# Editing an antibody Fv against a Dyella DUF2281 protein

Target, a DUF2281 domain-containing protein from Dyella: MDQDALYTKAVRLREILNDLSPSSEAAQTLLAAIGPLLERAISREVSAPLERHMPGGHMVWVEESLRDFPELEEAYAQFQNEILGGR

Starting antibody Fv: VH: EVQLVQSGAEVKKPGESLRISCKGSGYTFTNYLIEWVRQMPGKGLEWMGDIDIRFDNTNYSPSFQGHVTISADKSISTAYLQWSSLKASDTAMYYCARSQEFPQYPMDYWGQGTLVTVSS VL: DIVMTQTPLSLPVTPGEPASISCKSSQSLLFEEDNLIYLTWYLQKPGQSPQLLIYWASKRASGVPDRFSGSGSGTDFTLKISRVEAEDVGVYYCQNLLQIPPTFGQGTKLEIK

The two are predicted to dock like this:
């Protein structure tokens, strides 16, 4: 897990979620679910890869309303891969 | 229409190598995982492992770790299951299936299966 | 590994009657962070590939008739068919999707008497 990459990917995902939240209840819900983890990553407070899946994954991968946003899908996948240590 | 089309049936001898394939179409191949599942004759389903196509990350069941290799070629939307040395106990039907991020997501589309027969 | 145990292993039924299949996990399949239960059901009809029926313990996959329902708590799960039809014949599998390896139950073969 690369701390600089994790920071960059966390900032990017937070930007996208903030941009979508005014017009998407699903984005608001996802941001509430993973926001604390994003802030930990941005503050460089995630010291080891997560042992389990990220909260809110079902919002991005299964619920179709968020799959209409390819930039969100990509940013989420990038952050998830980094914080799980490429697992 | 989402489809997973697997390579044809194989008849092999113990000690031979084999690579079987699973080609995805009708969706963005790199956005999904490909799962491999074994079904021995008359038996249930066994998870073998998977590959995250986007990142080329693999996970293996402990029962299959070191015995098979899972890989993919995203330029042709194809995943592979490979043995370097087959055993008679590898005689089974092998399925590929699509899933989203593991472990939270179901295998929503399955290939037709590839029957592998290994006998002396 | 999470062990998935199905009962019965064989289930003969009369068409039009209900059927019930049990699946038990060796540990809870509840993921507390999203409050979802990562238990999945598949049907493998004779000579066919498995097909997804139910995920998150109770959510029907697209195209699955409403005579199929899933329920359960953290370790005890049930698949019910309210009125069995001839096309429902096959082997039903539950699967853990909470952790690697995503283990399957042994299967329950549903047959028409």
């Amino acid at each position: 897990m690369d701390q600089d990459a994790l920071y960059t990917k966390a900032v990017r995902l937070r930007e996208i979620l903030n941009d979508l939240s005014p017009s998407s209840e699903a984005a608001q819900t996802l941001l509430a679910a993973i926001g604390p983890l994003l802030e930990r990553a941005i503050s460089r407070e995630v010291s080891a890869p997560l042992e389990r899946h990220m909260p809110g994954g079902h919002m991005v991968w299964v619920e179709e309303s968020l799959r209409d946003f390819p930039e969100l899908e990509e940013a989420y996948a990038q952050f998830q891969n980094e914080i799980l240590g490429g697992r | 229409e989402v489809q997973l089309v697997q390579s044809g049936a194989e008849v092999k001898k113990p000690g031979e190598s084999l690579r079987i394939s699973c080609k995805g179409s009708g969706y963005t191949f790199t956005n999904y995982l490909i799962e491999w599942v074994r079904q021995m004759p008359g038996k249930g389903l066994e998870w073998m492992g998977d590959i995250d196509i986007r990142f080329d990350n693999t996970n293996y069941s402990p029962s299959f770790q070191g015995h098979v290799t899972i890989s993919a070629d995203k330029s042709i939307s194809t995943a592979y299951l490979q043995w370097s040395s087959l055993k008679a106990s590898d005689t089974a039907m092998y399925y590929c299936a699509r899933s989203q991020e593991f472990p939270q997501y179901p295998m929503d589309y399955w290939g037709q299966g590839t029957l592998v027969t290994v006998s002396s | 590994d999470i062990v998935m145990t199905q009962t019965p292993l064989s289930l003969p039924v009369t068409p039009g009657e209900p059927a019930s299949i049990s699946c038990k996990s060796s540990q809870s399949l509840l993921f507390e962070e999203d409050n979802l239960i990562y238990l999945t059901w598949y049907l493998q009809k004779p000579g066919q590939s498995p097909q997804l029926l139910i995920y998150w313990a109770s959510k029907r996959a697209s195209g699955v008739p409403d005579r199929f329902s899933g329920s359960g708590s953290g370790t005890d799960f049930t698949l019910k068919i309210s009125r069995v039809e001839a096309e429902d014949v096959g082997v039903y599998y539950c699967q853990n999707l909470l952790q690697i390896p995503p283990t399957f139950g042994q299967g329950t073969k549903l047959e028409i008497k």

Binder residues carry the prefix H: (heavy chain) or L: (light chain), and target residues have none. Numbering is sequential along each chain, not by an antibody scheme. Every structure and binding outcome here was computed, and nothing was measured.

In the starting model, the heavy chain's CDR-H2 loop lay against a target helix bearing Glu74, Ala77, Gln78 and Asn81. CDR-H3 reached Trp61 and Val62 on another helical stretch. The light chain covered nearby His58 and the loop from Arg52 to Pro55. Each round edited the best design so far, called the parent sequence.

## 1. H:Phe55Trp

H:Phe55Trp, in CDR-H2, gave a far poorer predicted binder. The phenylalanine had rested on Ala77, Gln78 and Asn81, whereas the variant could not be placed reliably on the target. Tryptophan kept the aromatic character, so its extra bulk was probably a poor match for this helix face.

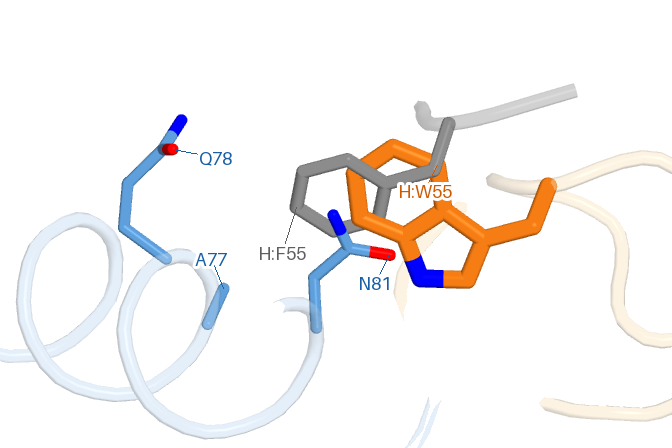
H:Phe55Trp beside Ala77, Gln78 and Asn81, with the old side chain gray, the new one orange and target residues blue. Dashes in these pictures mark polar contacts in a single prediction; the discussion ignores those that don't recur across predictions.

## 2. H:Pro103Ile, L:Leu36Phe and L:Tyr38Leu

Combining H:Pro103Ile, L:Leu36Phe and L:Tyr38Leu left the design behind in the prediction. In CDR-L1, L:Leu36 had lain against His58, while L:Tyr38, like H:Pro103 in CDR-H3, had only grazed His53. No dependable pose emerged to show which edit mattered, and the parent sequence was kept.

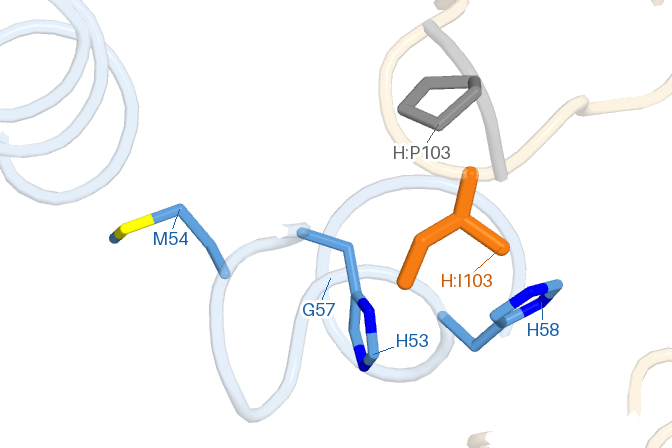
H:Pro103Ile with target residues His53, Met54, Gly57 and His58.

## 3. H:Phe55Leu and L:Trp56Leu

With H:Phe55Leu and L:Trp56Leu, the Fv was predicted to bind much more weakly. H:Phe55 had covered the helix around Ala77, and L:Trp56 in CDR-L2 had covered His58 and Val62. Leucine is hydrophobic but lacks a broad, flat face, which either patch may have needed. The variant's placement was uncertain, and the two effects could not be separated.

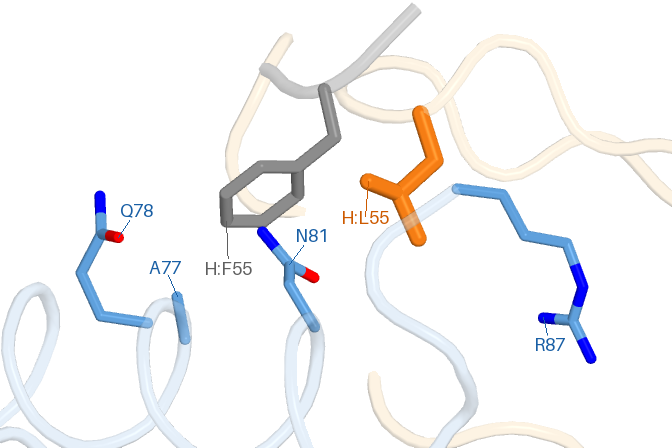
H:Phe55Leu near Ala77, Gln78, Asn81 and Arg87.

## 4. H:Asn57Asp

H:Asn57Asp was predicted to be strongly deleterious. This CDR-H2 asparagine had hydrogen-bonded to Asn81 and to the backbone of Gly86. Aspartate has nearly the same shape, but its side chain is charged and cannot donate a hydrogen bond. Either difference could explain why the variant found no convincing pose.

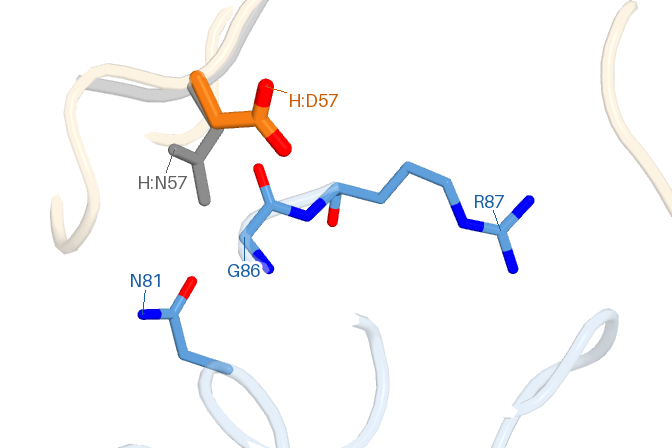
H:Asn57Asp laid onto the earlier pose, beside Asn81, Gly86 and Arg87.

## 5. H:Asn57Trp and H:Tyr105Phe

The pair H:Asn57Trp and H:Tyr105Phe came out far behind in the prediction. A bulky ring replaced the amide that had bonded to Asn81 and Gly86, and the CDR-H3 ring that had touched Val62 lost its hydroxyl. Round 4 made H:Asn57Trp the likelier cause, though neither edit was isolated and the new contacts were unresolved.

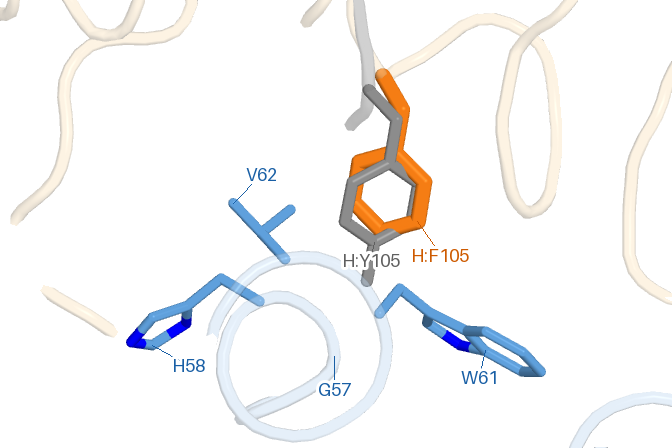
H:Tyr105Phe laid onto the earlier pose, near Gly57, His58, Trp61 and Val62.

## 6. H:Gln100Val

H:Gln100Val, in CDR-H3, made the design a much poorer predicted binder. Glutamine had leaned on Trp61 and hydrogen-bonded to its backbone, while the valine variant had no trustworthy pose. Valine is short, nonpolar and branched near the main chain, so it may have failed to reach Trp61 or disturbed the loop.

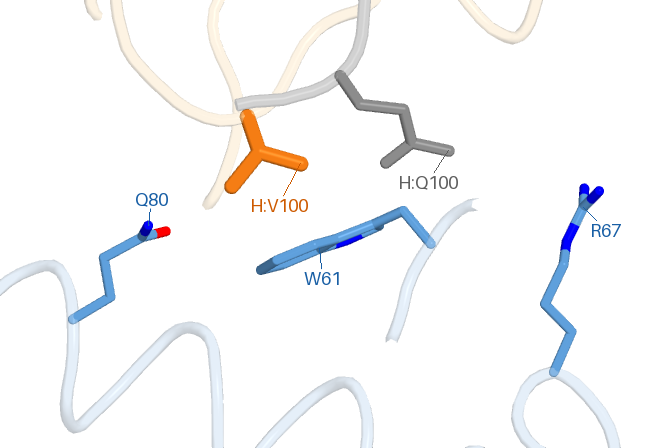
H:Gln100Val with Trp61, Arg67 and Gln80.

## 7. H:Arg54Asn, L:Leu36Phe and L:Leu98Trp

Together, H:Arg54Asn, L:Leu36Phe and L:Leu98Trp were predicted to weaken binding greatly. H:Arg54 in CDR-H2 had formed a salt bridge with Glu74 and touched Ala77, and a short, neutral asparagine could not keep that charge pair. The leucines had met His58 and, faintly, Arg52 and His53, where larger rings might have caused crowding. Without a reliable pose, both explanations stayed open.

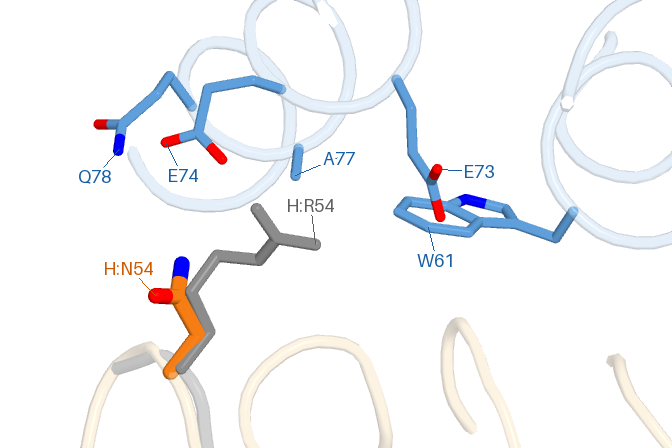
H:Arg54Asn laid onto the earlier pose, near Glu73, Glu74 and Ala77.

## 8. H:Asn31Asp, H:Tyr32Phe and H:Glu101Ile

The variant carrying H:Asn31Asp, H:Tyr32Phe and H:Glu101Ile was a poorer predicted binder. In CDR-H1, the edits put a negative charge where H:Asn31 had brushed Glu73 and removed the hydroxyl from a tyrosine that had hydrogen-bonded to Arg67. H:Glu101 had rested on Trp61. The new complex was too uncertain to assign the loss to any one change.

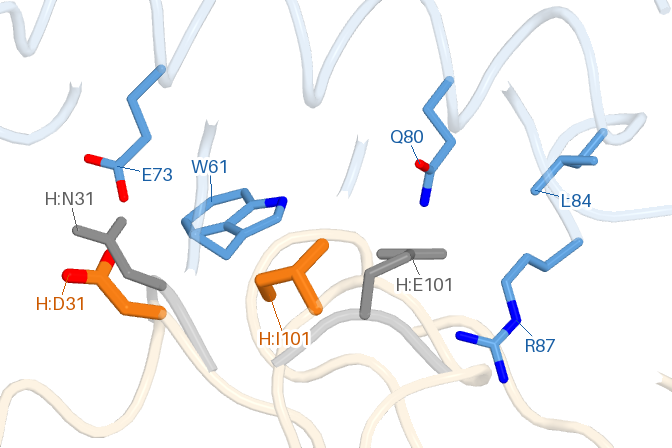
H:Glu101Ile and H:Asn31Asp with Trp61, Glu73, Gln80 and Leu84.

## 9. H:Tyr32Glu, H:Phe55Ser and L:Asp34Glu

H:Tyr32Glu, H:Phe55Ser and L:Asp34Glu were jointly predicted to be highly deleterious. They removed the tyrosine that had bonded to Arg67, stripped away the ring over Ala77, and lengthened an acid at the edge of His53 and His58. Losing the H:Phe55 ring was a plausible contributor, but no credible pose was available to confirm it.

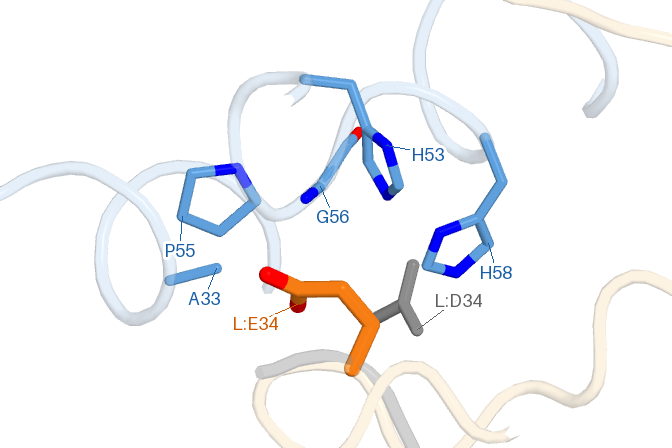
L:Asp34Glu laid onto the earlier pose, near His53, Pro55, Gly56 and His58.

## 10. H:Arg54Tyr

On its own, H:Arg54Tyr put the design far behind in the prediction. Tyrosine might have replaced the arginine's contact with Ala77, but not its salt bridge to Glu74, and the variant had no well-defined position. This suggested that the acidic part of the helix favored a positive partner.

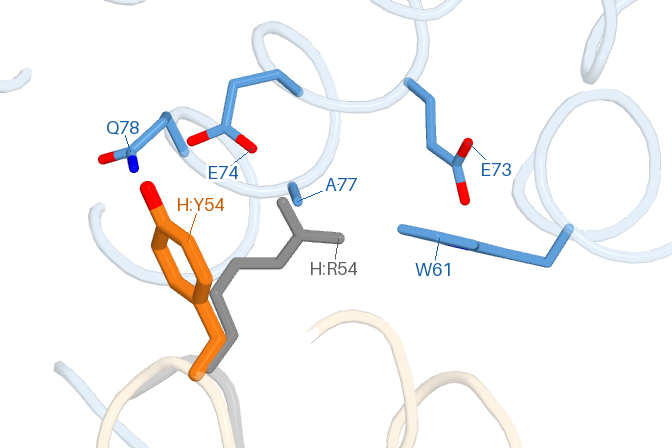
H:Arg54Tyr laid onto the earlier pose, beside Glu73, Glu74 and Ala77.

## 11. H:Tyr32Asp, H:Arg54Gln and L:Phe31Tyr

After H:Tyr32Asp, H:Arg54Gln and L:Phe31Tyr, predicted binding was much weaker. Arg67 and Glu74 lost their original partners, and a hydroxyl was added to the CDR-L1 ring that had sat on Arg52, His53 and Pro55. The new contacts were unclear. Losing the arginine's charge may have been enough, so little was learned about L:Phe31Tyr.

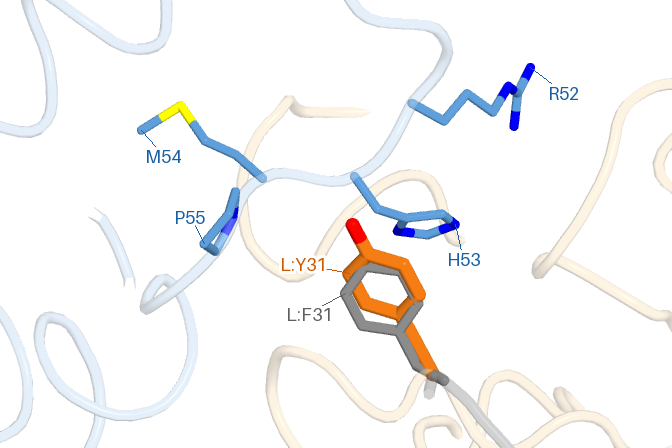
L:Phe31Tyr with Arg52, His53, Met54 and Pro55.

## 12. L:Glu33Lys, L:Tyr38Leu and L:Trp56Tyr

The light-chain edits L:Glu33Lys, L:Tyr38Leu and L:Trp56Tyr yielded a poorer predicted binder. They reversed a charge against Pro55, removed a ring near His53 and shrank the ring over His58 and Val62. Reduced aromatic coverage of the histidines was one possible reason, although the variant could not be positioned with confidence.

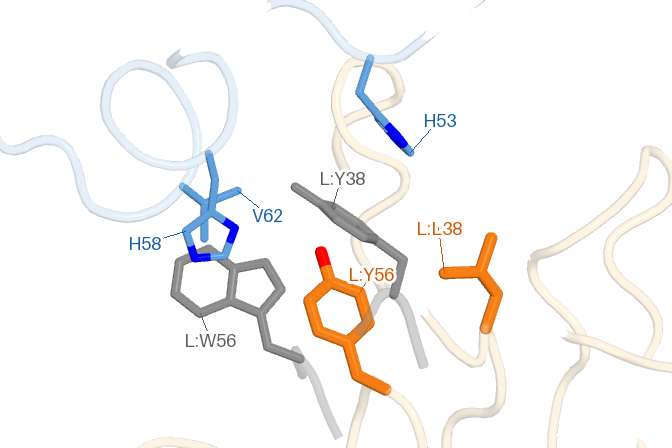
L:Trp56Tyr and L:Tyr38Leu near His53, His58 and Val62.

## 13. L:Asp34Asn

L:Asp34Asn, in CDR-L1, was predicted to bind far more weakly. The aspartate had only skimmed His53 and His58, yet its neutral counterpart left no reliable pose. Such light contacts did not explain so large a loss. The charge may have helped to shape the loop or attract the histidines.

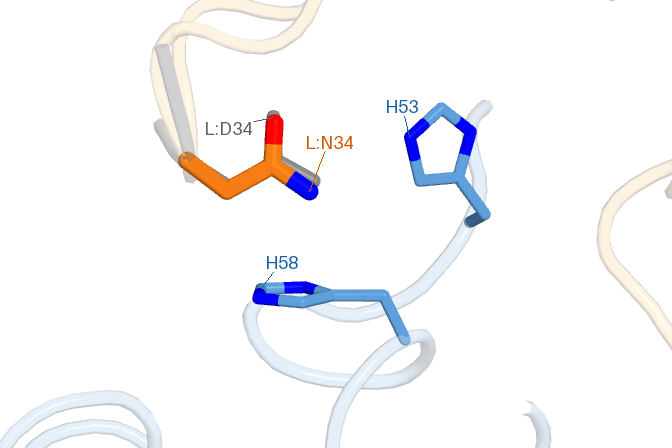
L:Asp34Asn laid onto the earlier pose, beside His53 and His58.

## 14. L:Asp34Thr and L:Leu98Ile

L:Asp34Thr with L:Leu98Ile came out behind in the prediction. The acid near His53 and His58 was again removed, and the CDR-L3 leucine bordering Arg52 and His53 changed its branching. The pose was uncertain, and the old contacts did not show why this cost less than L:Asp34Asn. The starting design remained the parent sequence.

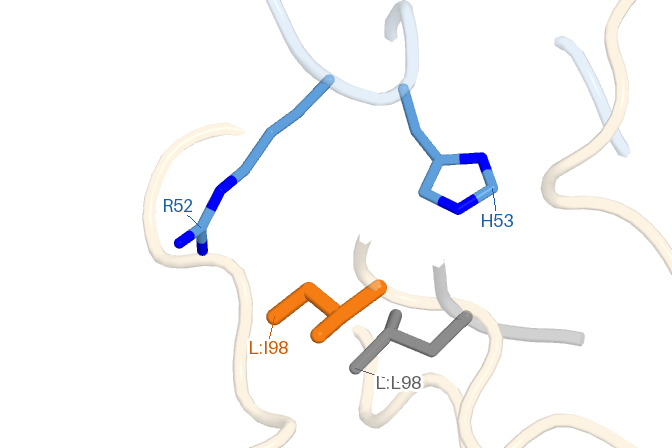
L:Leu98Ile with Arg52 and His53.

## 15. H:Asp52His

H:Asp52His, in CDR-H2, gave a better predicted binder and became part of the parent sequence. Neither side chain made a persistent contact with the target, so direct contacts did not explain the gain. Histidine may have supported the loop carrying H:Arg54, H:Phe55 and H:Asn57, or removing a negative charge may have suited an acidic target.

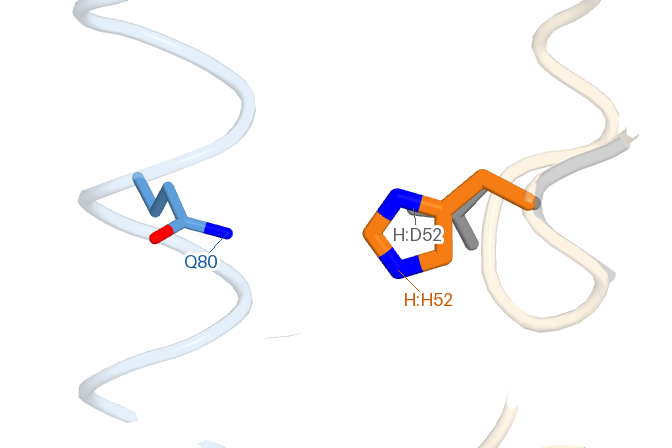
H:Asp52His with target residue Gln80.

## 16. H:Gln100His and H:Pro103Gly

The CDR-H3 pair H:Gln100His and H:Pro103Gly was predicted to be beneficial, and both were carried forward. Histidine lay against Trp61, as glutamine had. Unlike the valine of round 6, both are polar and extend well beyond the main chain, which may be what this position needed. H:Pro103 had been resting on His53 in this parent sequence, whereas glycine only grazed Gln80.

Elsewhere, L:Gln99 gained a hydrogen bond to Arg52, H:Phe102 left Gly57, and H:Tyr32 lost its hydrogen bond to Arg67, which therefore appeared dispensable. Glycine's flexibility may have let the loop resettle, but neither edit could be credited alone.

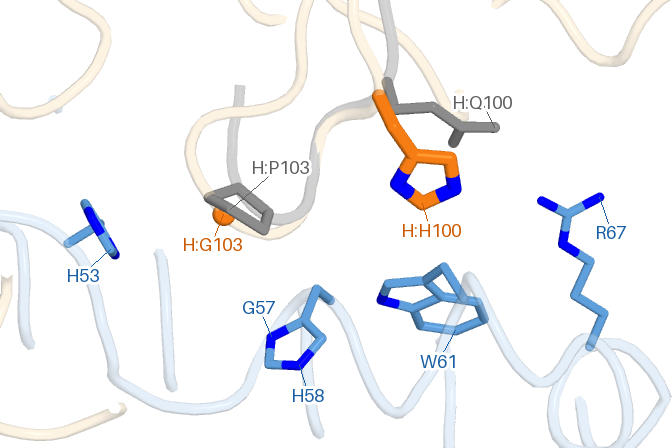
H:Gln100His and H:Pro103Gly with His53, Gly57, His58, Trp61 and Arg67.

## 17. H:Asn57Tyr, L:Glu33Tyr and L:Asp34Pro

Adding H:Asn57Tyr, L:Glu33Tyr and L:Asp34Pro produced a far poorer predicted binder, which was set aside. H:Asn57 had still bonded to Asn81 and Gly86, L:Glu33 had touched Pro55, and L:Asp34 had by now settled against Pro55 and Gly56. The variant lacked a dependable pose. The result agreed with rounds 4 and 13, and proline may also have distorted CDR-L1.

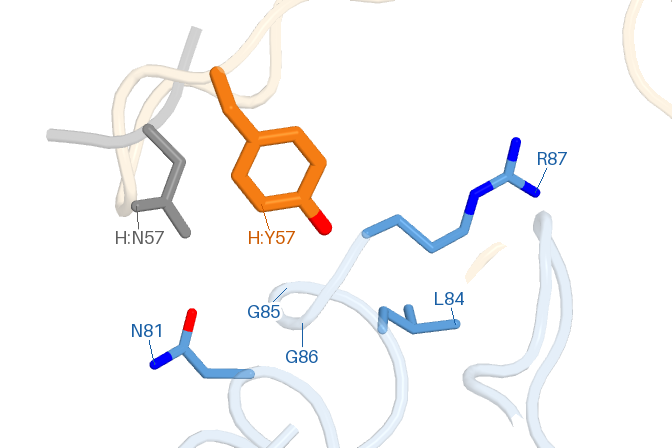
H:Asn57Tyr near Asn81, Leu84, Gly85, Gly86 and Arg87.

## 18. H:Pro106Gly, L:Tyr38Phe and L:Gln99Glu

With H:Pro106Gly, L:Tyr38Phe and L:Gln99Glu, the design was predicted to bind more tightly, and all three were kept. Neither H:Pro106 nor its replacement held a steady target contact, and L:Phe38 preserved the tyrosine's packing against His53. L:Glu99 gave up the hydrogen bond to Arg52 and sat against Glu51, a like-charge pairing that offered no obvious benefit.

The pose also shifted. H:Phe102 moved from Glu73 and Tyr76 onto Gln80 and Leu84, H:Gln104 picked up Gly57, and H:Glu101 lost a backbone hydrogen bond to Gln80. A more flexible CDR-H3 may have allowed this repacking, though the edits were not tested separately.

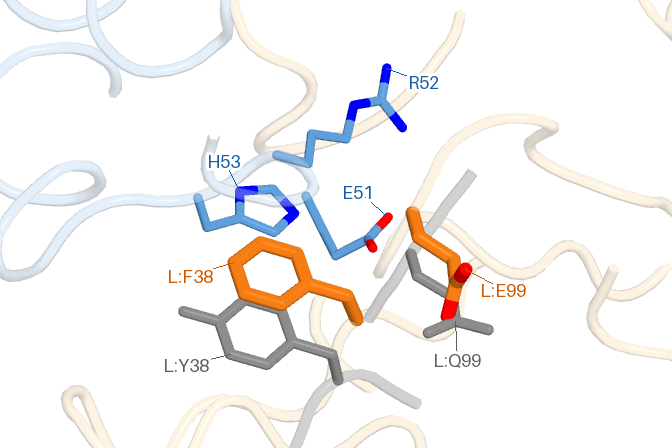
L:Tyr38Phe and L:Gln99Glu with Glu51, Arg52 and His53.

## What this target wants from a binder

The round 18 design was the best overall and a far better predicted binder than the start, with a confidently modelled interface. It carried H:Asp52His, H:Gln100His, H:Pro103Gly, H:Pro106Gly, L:Tyr38Phe and L:Gln99Glu.

Final sequence: VH: EVQLVQSGAEVKKPGESLRISCKGSGYTFTNYLIEWVRQMPGKGLEWMGDIHIRFDNTNYSPSFQGHVTISADKSISTAYLQWSSLKASDTAMYYCARSHEFGQYGMDYWGQGTLVTVSS VL: DIVMTQTPLSLPVTPGEPASISCKSSQSLLFEEDNLIFLTWYLQKPGQSPQLLIYWASKRASGVPDRFSGSGSGTDFTLKISRVEAEDVGVYYCQNLLEIPPTFGQGTKLEIK

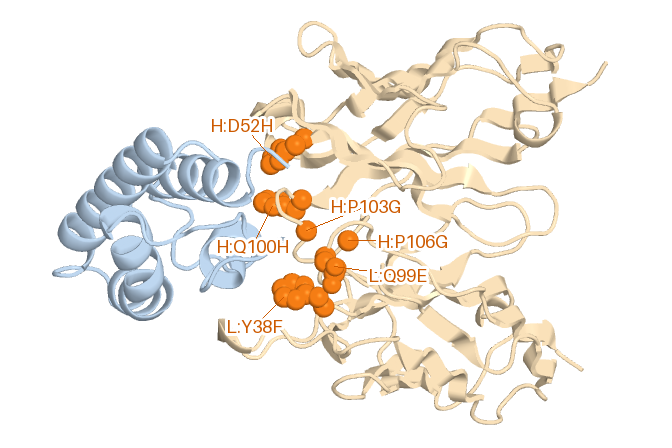
The whole final complex, with the target pale blue, the binder pale orange and side chains that differ from the start as orange spheres.

In CDR-H2, the predictions favored a long positive side chain at H:Arg54, which ended up bridging Glu73 and Glu74. They also favored a phenyl ring at H:Phe55 over Ala77, Gln78 and Asn81, and a small neutral amide at H:Asn57 for Asn81 and Gly86. In CDR-H3, H:His100, H:Phe102, H:Gln104 and H:Tyr105 supplied rings and a long amide around Trp61 and Val62.

On the light chain, the favored design kept aromatic L:Phe31 and L:Phe38 against His53, and hydrophobic L:Leu36 and L:Trp56 against His58. It also kept the short acid L:Asp34, which finished hydrogen-bonded to the backbone of Gly56.

The predictions argued against replacing H:Arg54, H:Phe55, H:Asn57 or L:Asp34, where even similar residues could fare badly, and against valine at heavy-chain position 100. They favored leaving those anchors intact and adjusting their surroundings, including combinations that exchanged CDR-H3 prolines for glycine.